Fitting a helical minibinder to a SnoaL-like protein from Palleronia

The surface covered in this run was mostly a stretch of beta strands, with adjoining loops, on a SnoaL-like domain-containing protein from Palleronia. An 85-residue minibinder lay against it with two helices.

Target sequence: MPEIDFQSWIDARSKSFFDYDFDKHLTLVHLPFAIATRTAVFVVEDEDKLRVGFNAWSDMLKSQRATDMICTARKVDPIGDDMIAGTFDTEILRGAVRVCNPYRSTATLRKVDGTWKAISIANGLMNSTWPFVLPNVDRDSGGQELIWTGDTDPTGENDG

Starting binder: SEEEIEEEVERIMKHFKELFDEMLEEEREELRKRSADGGGDDDEEELEELREQMFRVLEEFRAALRMVLREYRREEEKDKDEKDR

The predicted pose of the binder on its target:
């Protein structure tokens, strides 16, 4: 079922960010990989460039103290023998509070050796600068300054 | 083949255009709200500039998809050649 396959893919992708598991993330993407926002297009050509984007996104989630990144498939269409395209909505939460407005994205997956891998993603975000940057609920978009105070207790995270 | 790549690109682009059309409509509505709060009659020019920017992004994405799909096909051909050795 393409809907189940797509939802499983996006759930694995979300988990890879929270776990800081780049090796898992790499299995979910085909390289080269195309990314679009409302204002820019990027081609991620190699593993090093993918890692830079992956780290930026994972660091952003940590900087926002996000507890959940909920991605929900809304429309999934087969678009070829081994390709599916899915539209999904993303909510990023700190507990019960959204850290940004929900946004919509479209990903195209191709089945490669029995595994679904993204070949492209388009995000309904205004970001135009690599690496990939979090949607911003504050006045100035782009990304929040990543602020870590030295007094934040690392052992005091939610569920460690 | 190049024909298969172009067909795949167009299927992906159709899905991508739907997302962009939704985003453009959301921006149109937000501009109307801003105009009600004291904006001028510049909404039509601003919307046209946004539409032109989105068109440029769509064309860049089309080119990127061609590159991605061509590289995928090169890897397939390389794998076949190594098996046949």
């Amino acid at each position: 079922m393409p809907e189940i396959d797509f939802q499983s893919w996006i759930d694995a992708r979300s988990k890879s960010f929270f776990d800081y598991d780049f090796d898992k993330h790499l299995t979910l993407v085909h390289l080269p990989f195309a990314i679009a926002t409302r204002t820019a297009v990027f081609v991620v050509e190699d593993e090093d460039k993918l890692r830079v984007g992956f780290n930026a996104w994972s660091d952003m989630l940590k900087s926002q103290r996000a507890t959940d990144m909920i991605c929900t498939a809304r429309k999934v269409d087969p678009i070829g023998d081994d390709m599916i395209a899915g539209t999904f909505d993303t909510e990023i939460l700190r507990g019960a509070v959204r850290v940004c407005n929900p946004y919509r994205s479209t990903a195209t997956l191709r089945k490669v050796d029995g595994t679904w891998k993204a070949i492209s993603i388009a995000n309904g975000l205004m970001n135009s600068t690599w690496p990939f940057v979090l949607p911003n609920v504050d006045r100035d978009s782009g990304g929040q300054e990543l602020i870590w105070t030295g007094d934040t207790d690392p052992t005091g995270e939610n569920d460690g | 083949s190049e024909e298969e790549i172009e067909e795949e690109v167009e299927r992906i682009m159709k899905h991508f255009k739907e997302l962009f059309d939704e985003m453009l409509e959301e921006e149109r509505e937000e501009l109307r709200k801003r105009s009600a709060d004291g904006g001028g009659d510049d909404d039509e020019e601003e919307l046209e500039e946004l539409r032109e920017q989105m068109f440029r992004v769509l064309e860049e994405f089309r080119a990127a998809l061609r590159m991605v799909l061509r590289e995928y096909r090169r890897e397939e051909e390389k794998d076949k050649d190594e098996k046949d050795r």

All structures and effects on binding here are computational judgments from a model, not measurements. Each step mutated the running best, initially the starting binder. Mutations always refer to the binder, and the residues they contact belong to the target.

The first step was E18A/L19M/L65Y/V68D. E18 had formed a salt bridge with target K75, L19 lay against R104 and A122, L65 grazed S120, and V68 rested on P32 and F33. The result was a large predicted loss. No reliable pose emerged, though putting a carboxylate against proline and phenylalanine was plausibly costly.

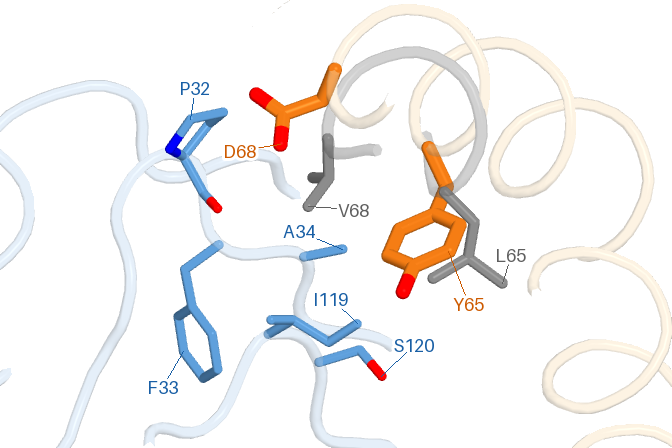
V68D and L65Y, overlaid on the earlier pose near target P32, F33 and S120, with old side chains gray, new ones orange and target residues blue. Throughout, dashed lines are the polar contacts of just the one model drawn; the text counts only contacts that most of the models share.

Next came V57F/F61Y/L69S/Y72Q. V57 had touched target T39, F61 covered A34, A36, V41 and S120, L69 brushed R110 and I119, and Y72 met H30 and R110. This was expected to reduce affinity. F57 spread across target A36 to V41, Y61 hydrogen-bonded to S120 and Q72 to R110, but S69 lost contact. The polar gains may not have repaid the nonpolar surface given up.

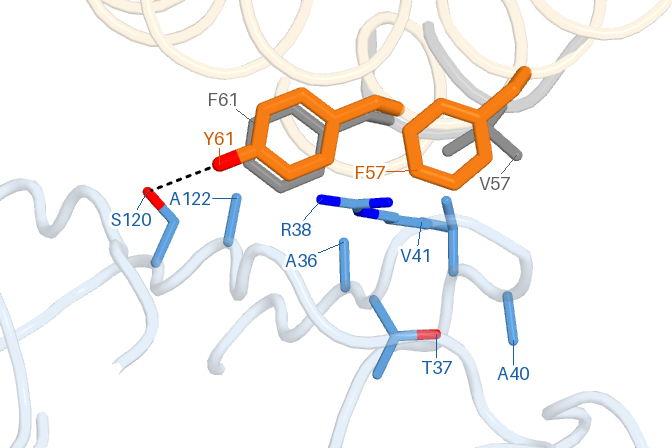
F61Y and V57F beside target A36, R38, V41 and S120.

Step three, L19D/F20L/F61M/L65F, replaced the leucine on target R104 and A122, a phenylalanine skimming T37 and R38, the ring over A34 and A36, and the leucine near S120. It was predicted to be strongly deleterious. D19 paired with target K75 but approached the like-charged D77, while binder E18 lost its salt bridge and I12 left target T108. The acid probably disturbed the seating of the first helix.

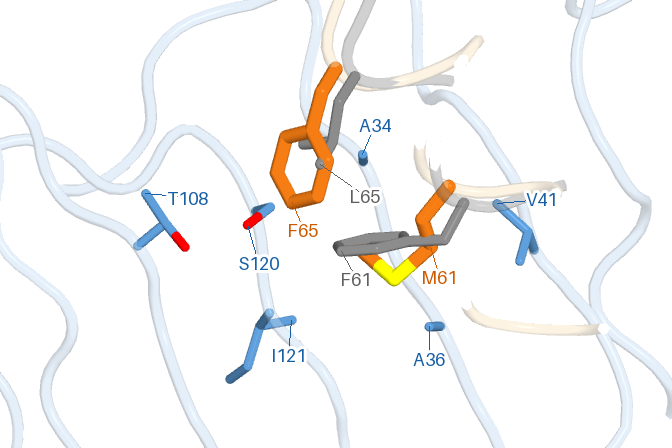
F61M and L65F near target A36, V41 and S120.

In F16Y/E60V/L69Y, the original F16 had lain on target A36 and A122, E60 on V41, and L69 at the edge of R110 and I119. The variant underperformed in silico. Y16 hydrogen-bonded to target T108 and S120, V60 stayed on V41, and Y69 reached I119, but binder E8 left target M83 and V68 left F33. Those losses may have outweighed the new bonds.

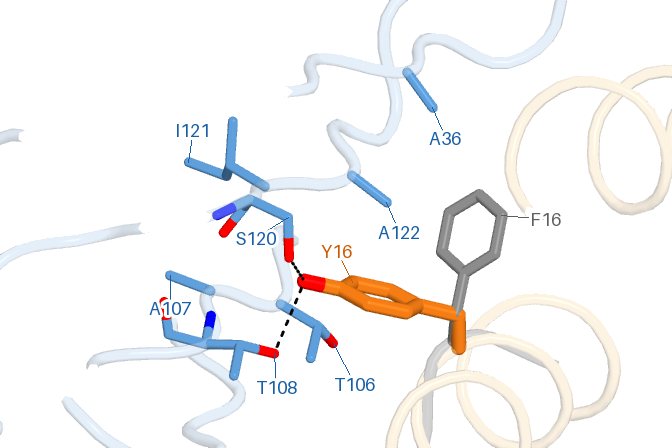
F16Y among target T106, T108, S120 and A122.

The fifth step was E22Q/F61Y/A64G/L69I. E22 had paired with target R104, F61 sat over A34 and A36, and A64 and L69 made only glancing contacts. By the model, it was less likely to bind. Y61 again bonded to target S120, but Q22 offered R104 only a hydrogen bond and I69 lost contact. A weaker charge pairing and a helix-loosening glycine could both have contributed.

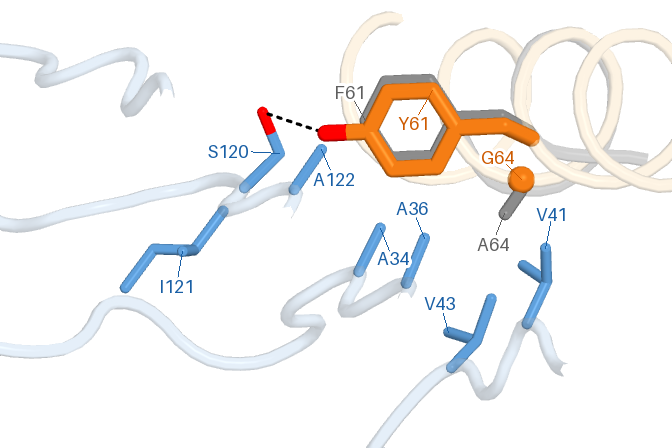
F61Y and A64G facing target A34, V41, V43 and S120.

E27K/E60K/L65Y/L69M altered the salt bridge to target R38, the glutamate on V41, and the leucines grazing S120 and I119. Predicted affinity fell sharply, and the model could not place the binder with confidence. K27 may have repelled target R38. L65Y had also featured in the first unplaced variant, so crowding there was another suspect.

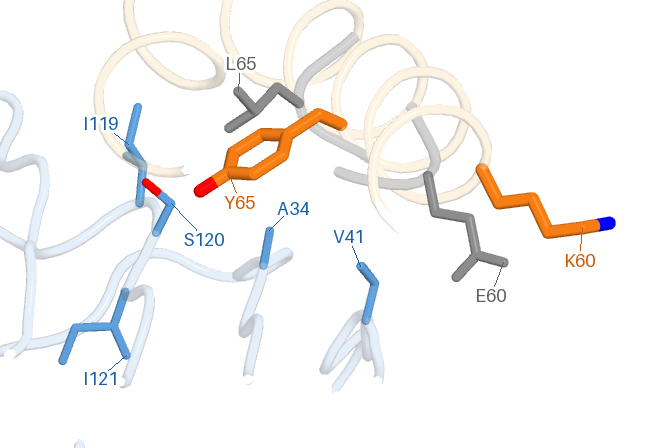
L65Y and E60K, overlaid on the earlier pose near target V41, I119 and S120.

Step seven was L19F/E60W/V68A/L69R, at positions that had touched target R104 and A122, V41, P32 and F33, and, lightly, R110 and I119. It gave a predicted loss. F19 reached broadly across the target strands, but A68 no longer met F33, R69 faced the like-charged R110, and binder E18 lost its salt bridge. These costs probably exceeded any benefit from the larger rings.

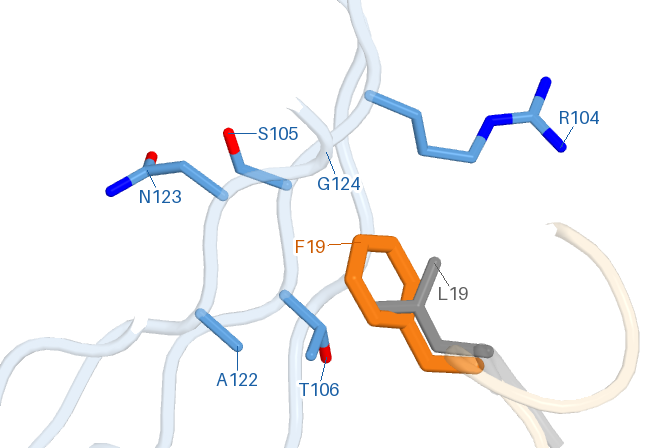
L19F against target R104, T106, A122 and G124.

Then came E18Q/M54W/F61I/V68F. E18 had paired with target K75, M54 had no persistent partner, F61 covered A34 and A36, and V68 sat on P32 and F33. This combination was expected to reduce affinity greatly. Q18 kept a hydrogen bond to K75 and W54 found the R38 backbone, but I61 lost A34 and S120. F68 extended to target V43 while binder M67 and E71 lost their contacts, suggesting that the ring displaced its neighbours.

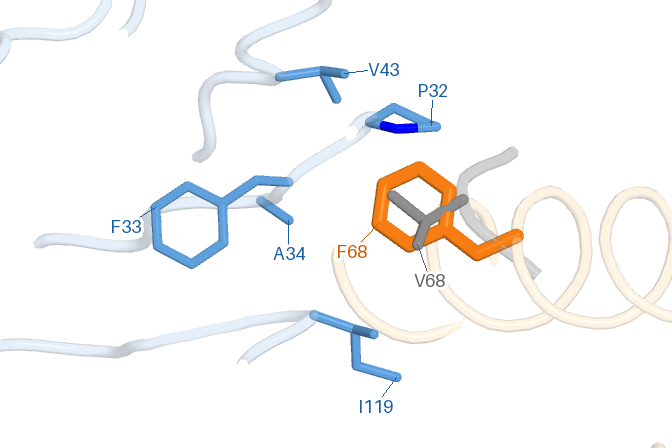
V68F beside target P32, F33, A34 and V43.

In H15Y/E18W/V68I, the histidine had hydrogen-bonded to target D77 and lain over A85 and G86, E18 paired with K75, and V68 touched P32 and F33. The set was predicted to be neutral. Y15 preserved the D77 bond, W18 settled on T87, and I68 added A34. Extra packing may have offset the missing salt bridge.

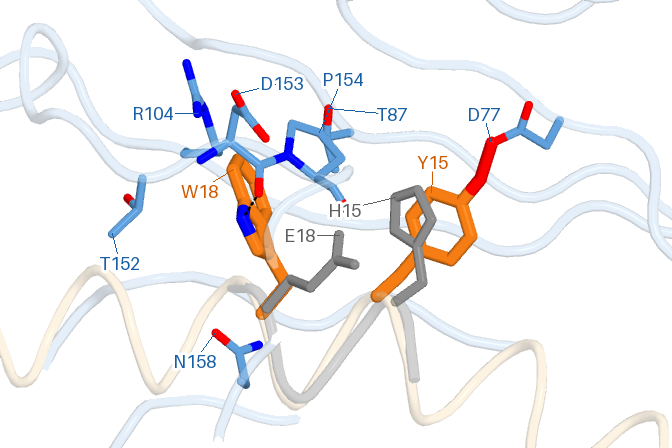
H15Y and E18W near target D77, T87 and R104, with the old binder overlaid on the new pose.

The tenth step, L19D/F20E/V68M, changed residues resting on target R104 and A122, skirting T37 and R38, and covering P32 and F33. The model rated it less likely to bind. M68 extended to A34 and I119, and E20 only grazed R38. D19 paired with target R38, again abandoning R104 and A122, which suggested that a short acid could not replace leucine's packing.

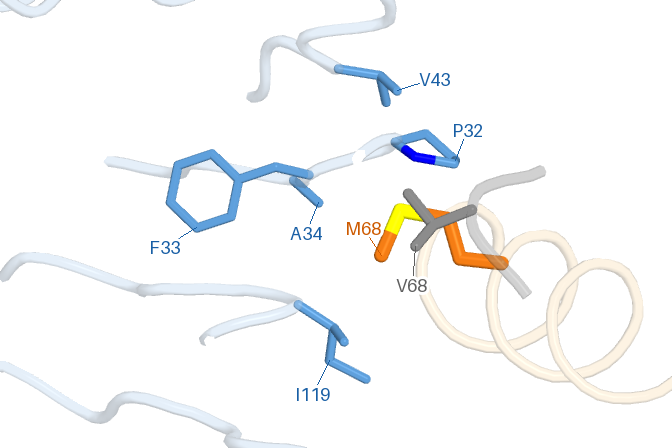
V68M near target P32, F33, A34 and I119.

L19Y/F61Y/E71I followed, replacing the leucine on target R104 and A122, the phenylalanine over A34 and A36, and a glutamate against P32. Predicted affinity hardly moved. Y19 lay along target R104 to T106 and hydrogen-bonded to the backbones of R104 and G124, Y61 bonded to S120, and I71 stayed on P32. The contacts did not explain why these additions brought no gain.

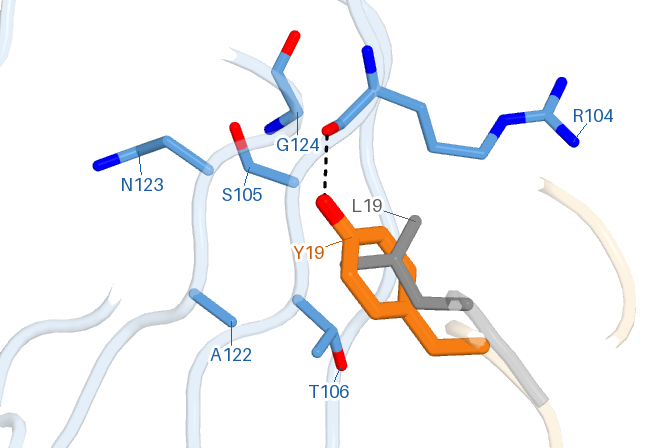
L19Y alongside target R104, T106, A122 and G124.

Step twelve was I12W/E18Y/M23S. I12 had sat on target T108, E18 paired with K75, and M23 leaned on R38 and G124. It underperformed badly in silico, with no trustworthy pose. Tryptophan may have been too large for the space at T108, and serine too small to replace methionine.

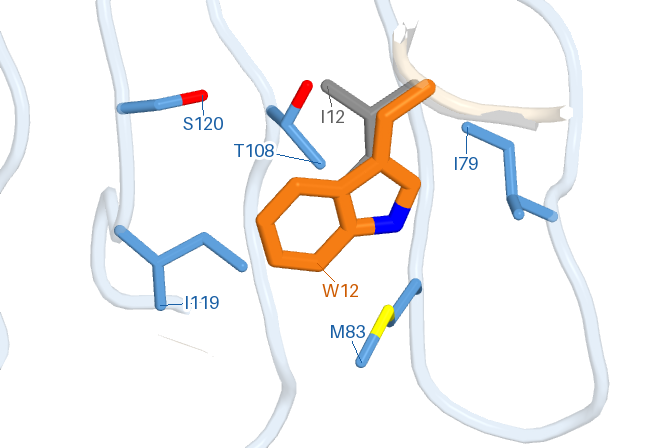
I12W near target I79, M83 and T108.

In F16Y/R34Q/L50Q/Y72H, F16 had contacted target A36 and A122, Y72 touched H30 and R110, and R34 and L50 had no lasting partners. This was a predicted gain and became the running best. Y16 hydrogen-bonded to target T108, S120 and nearby backbone, H72 bonded to the backbones of L31 and P32, and Q50 bonded to R38. Well-matched polar groups probably helped, but F16Y had also been in a losing set and could not take the credit alone.

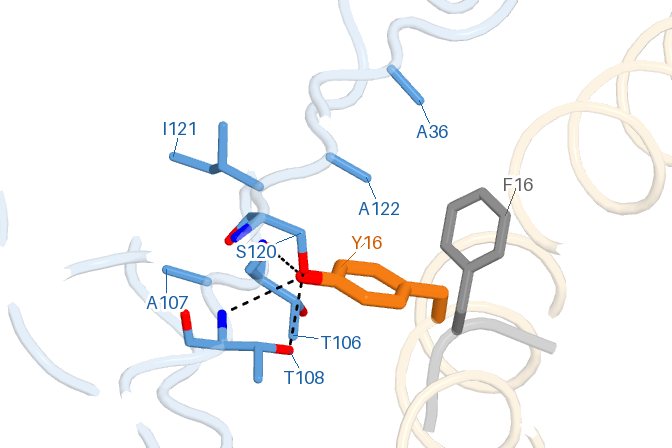
F16Y surrounded by target T106, T108, S120 and A122.

On that new background came Q34L/Q50D/E60Q. Q34 had been free of the target, Q50 bonded to R38, and E60 lay on V41. The changes were predicted to be neutral. L34 remained free, D50 only brushed R38, and Q60 still covered V41, so neither the Q50 bond nor the charge at binder position 60 seemed essential.

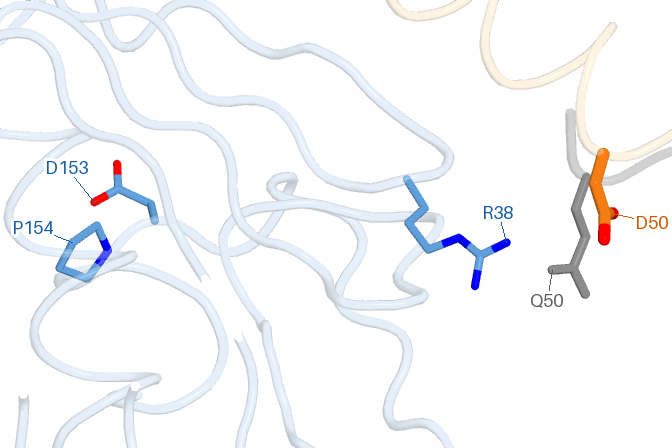
Q50D near target R38.

Step fifteen, E18N/L19Y/E60D/L69Q, replaced the partner of target K75, the leucine on R104, S105 and A122, the glutamate on V41, and the leucine grazing R110. In silico it roughly matched the running best, which was retained. Y19 repeated its backbone bonds, D60 stayed on V41 and Q69 bonded to R110, while N18 lost contact and binder E26 took over target R104 from E22. Gains and losses apparently cancelled.

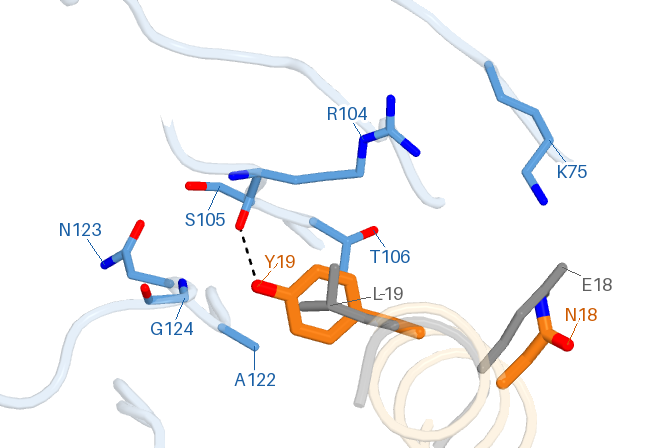
L19Y and E18N near target K75, R104 and G124.

In E27D/D43A/F61M, E27 had by now only grazed target R38, D43 had no steady partner, and F61 covered A34 to A36, V41 and S120. The variant was expected to enhance affinity and was carried forward. D27 formed a salt bridge with R38, M61 kept the nonpolar contacts, and binder F20 settled onto target T37 and R38. A snugger fit at that loop was a plausible cause, although F61M, also present in an earlier large loss, was never tested alone.

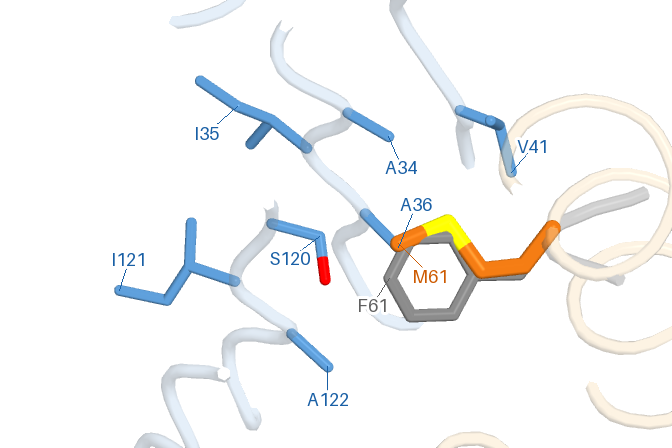
F61M over target A34, I35, A36 and V41.

That design was the overall best, a large predicted gain over the start with a confidently modelled interface. It carried F16Y/E27D/R34Q/D43A/L50Q/F61M/Y72H.

Final binder: SEEEIEEEVERIMKHYKELFDEMLEEDREELRKQSADGGGDDAEEELEEQREQMFRVLEEMRAALRMVLREHRREEEKDKDEKDR

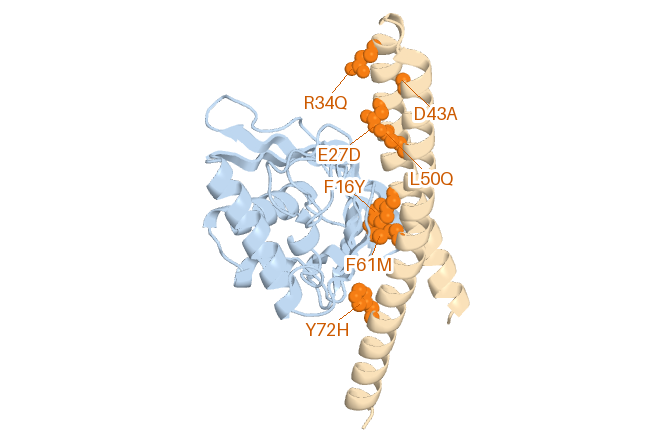
The final complex, with the target pale blue, the binder pale orange and the mutated side chains as orange spheres.

For this target, the predictions favor nonpolar packing edged by well-placed polar groups, though no mutation was tested singly. On the binder's first helix, they favor I12 on target T108, a hydrogen-bonding ring at 15 near D77, Y16 bonding to T108 and S120, leucine or tyrosine at 19, and F20 and M23 against the R38 loop. Acids at 18, 22 and 27 complement target K75, R104 and R38, although the first two pairings could be traded away. On the second helix, they favor methionine or an aromatic at 61 over target A36 and V41, valine or isoleucine at 68 on P32, and H72 bonding to that loop's backbone. They argue against an acid at binder positions 19 or 68, bulky rings at 12, 65 or 68, and positive charges facing target R38 or R110.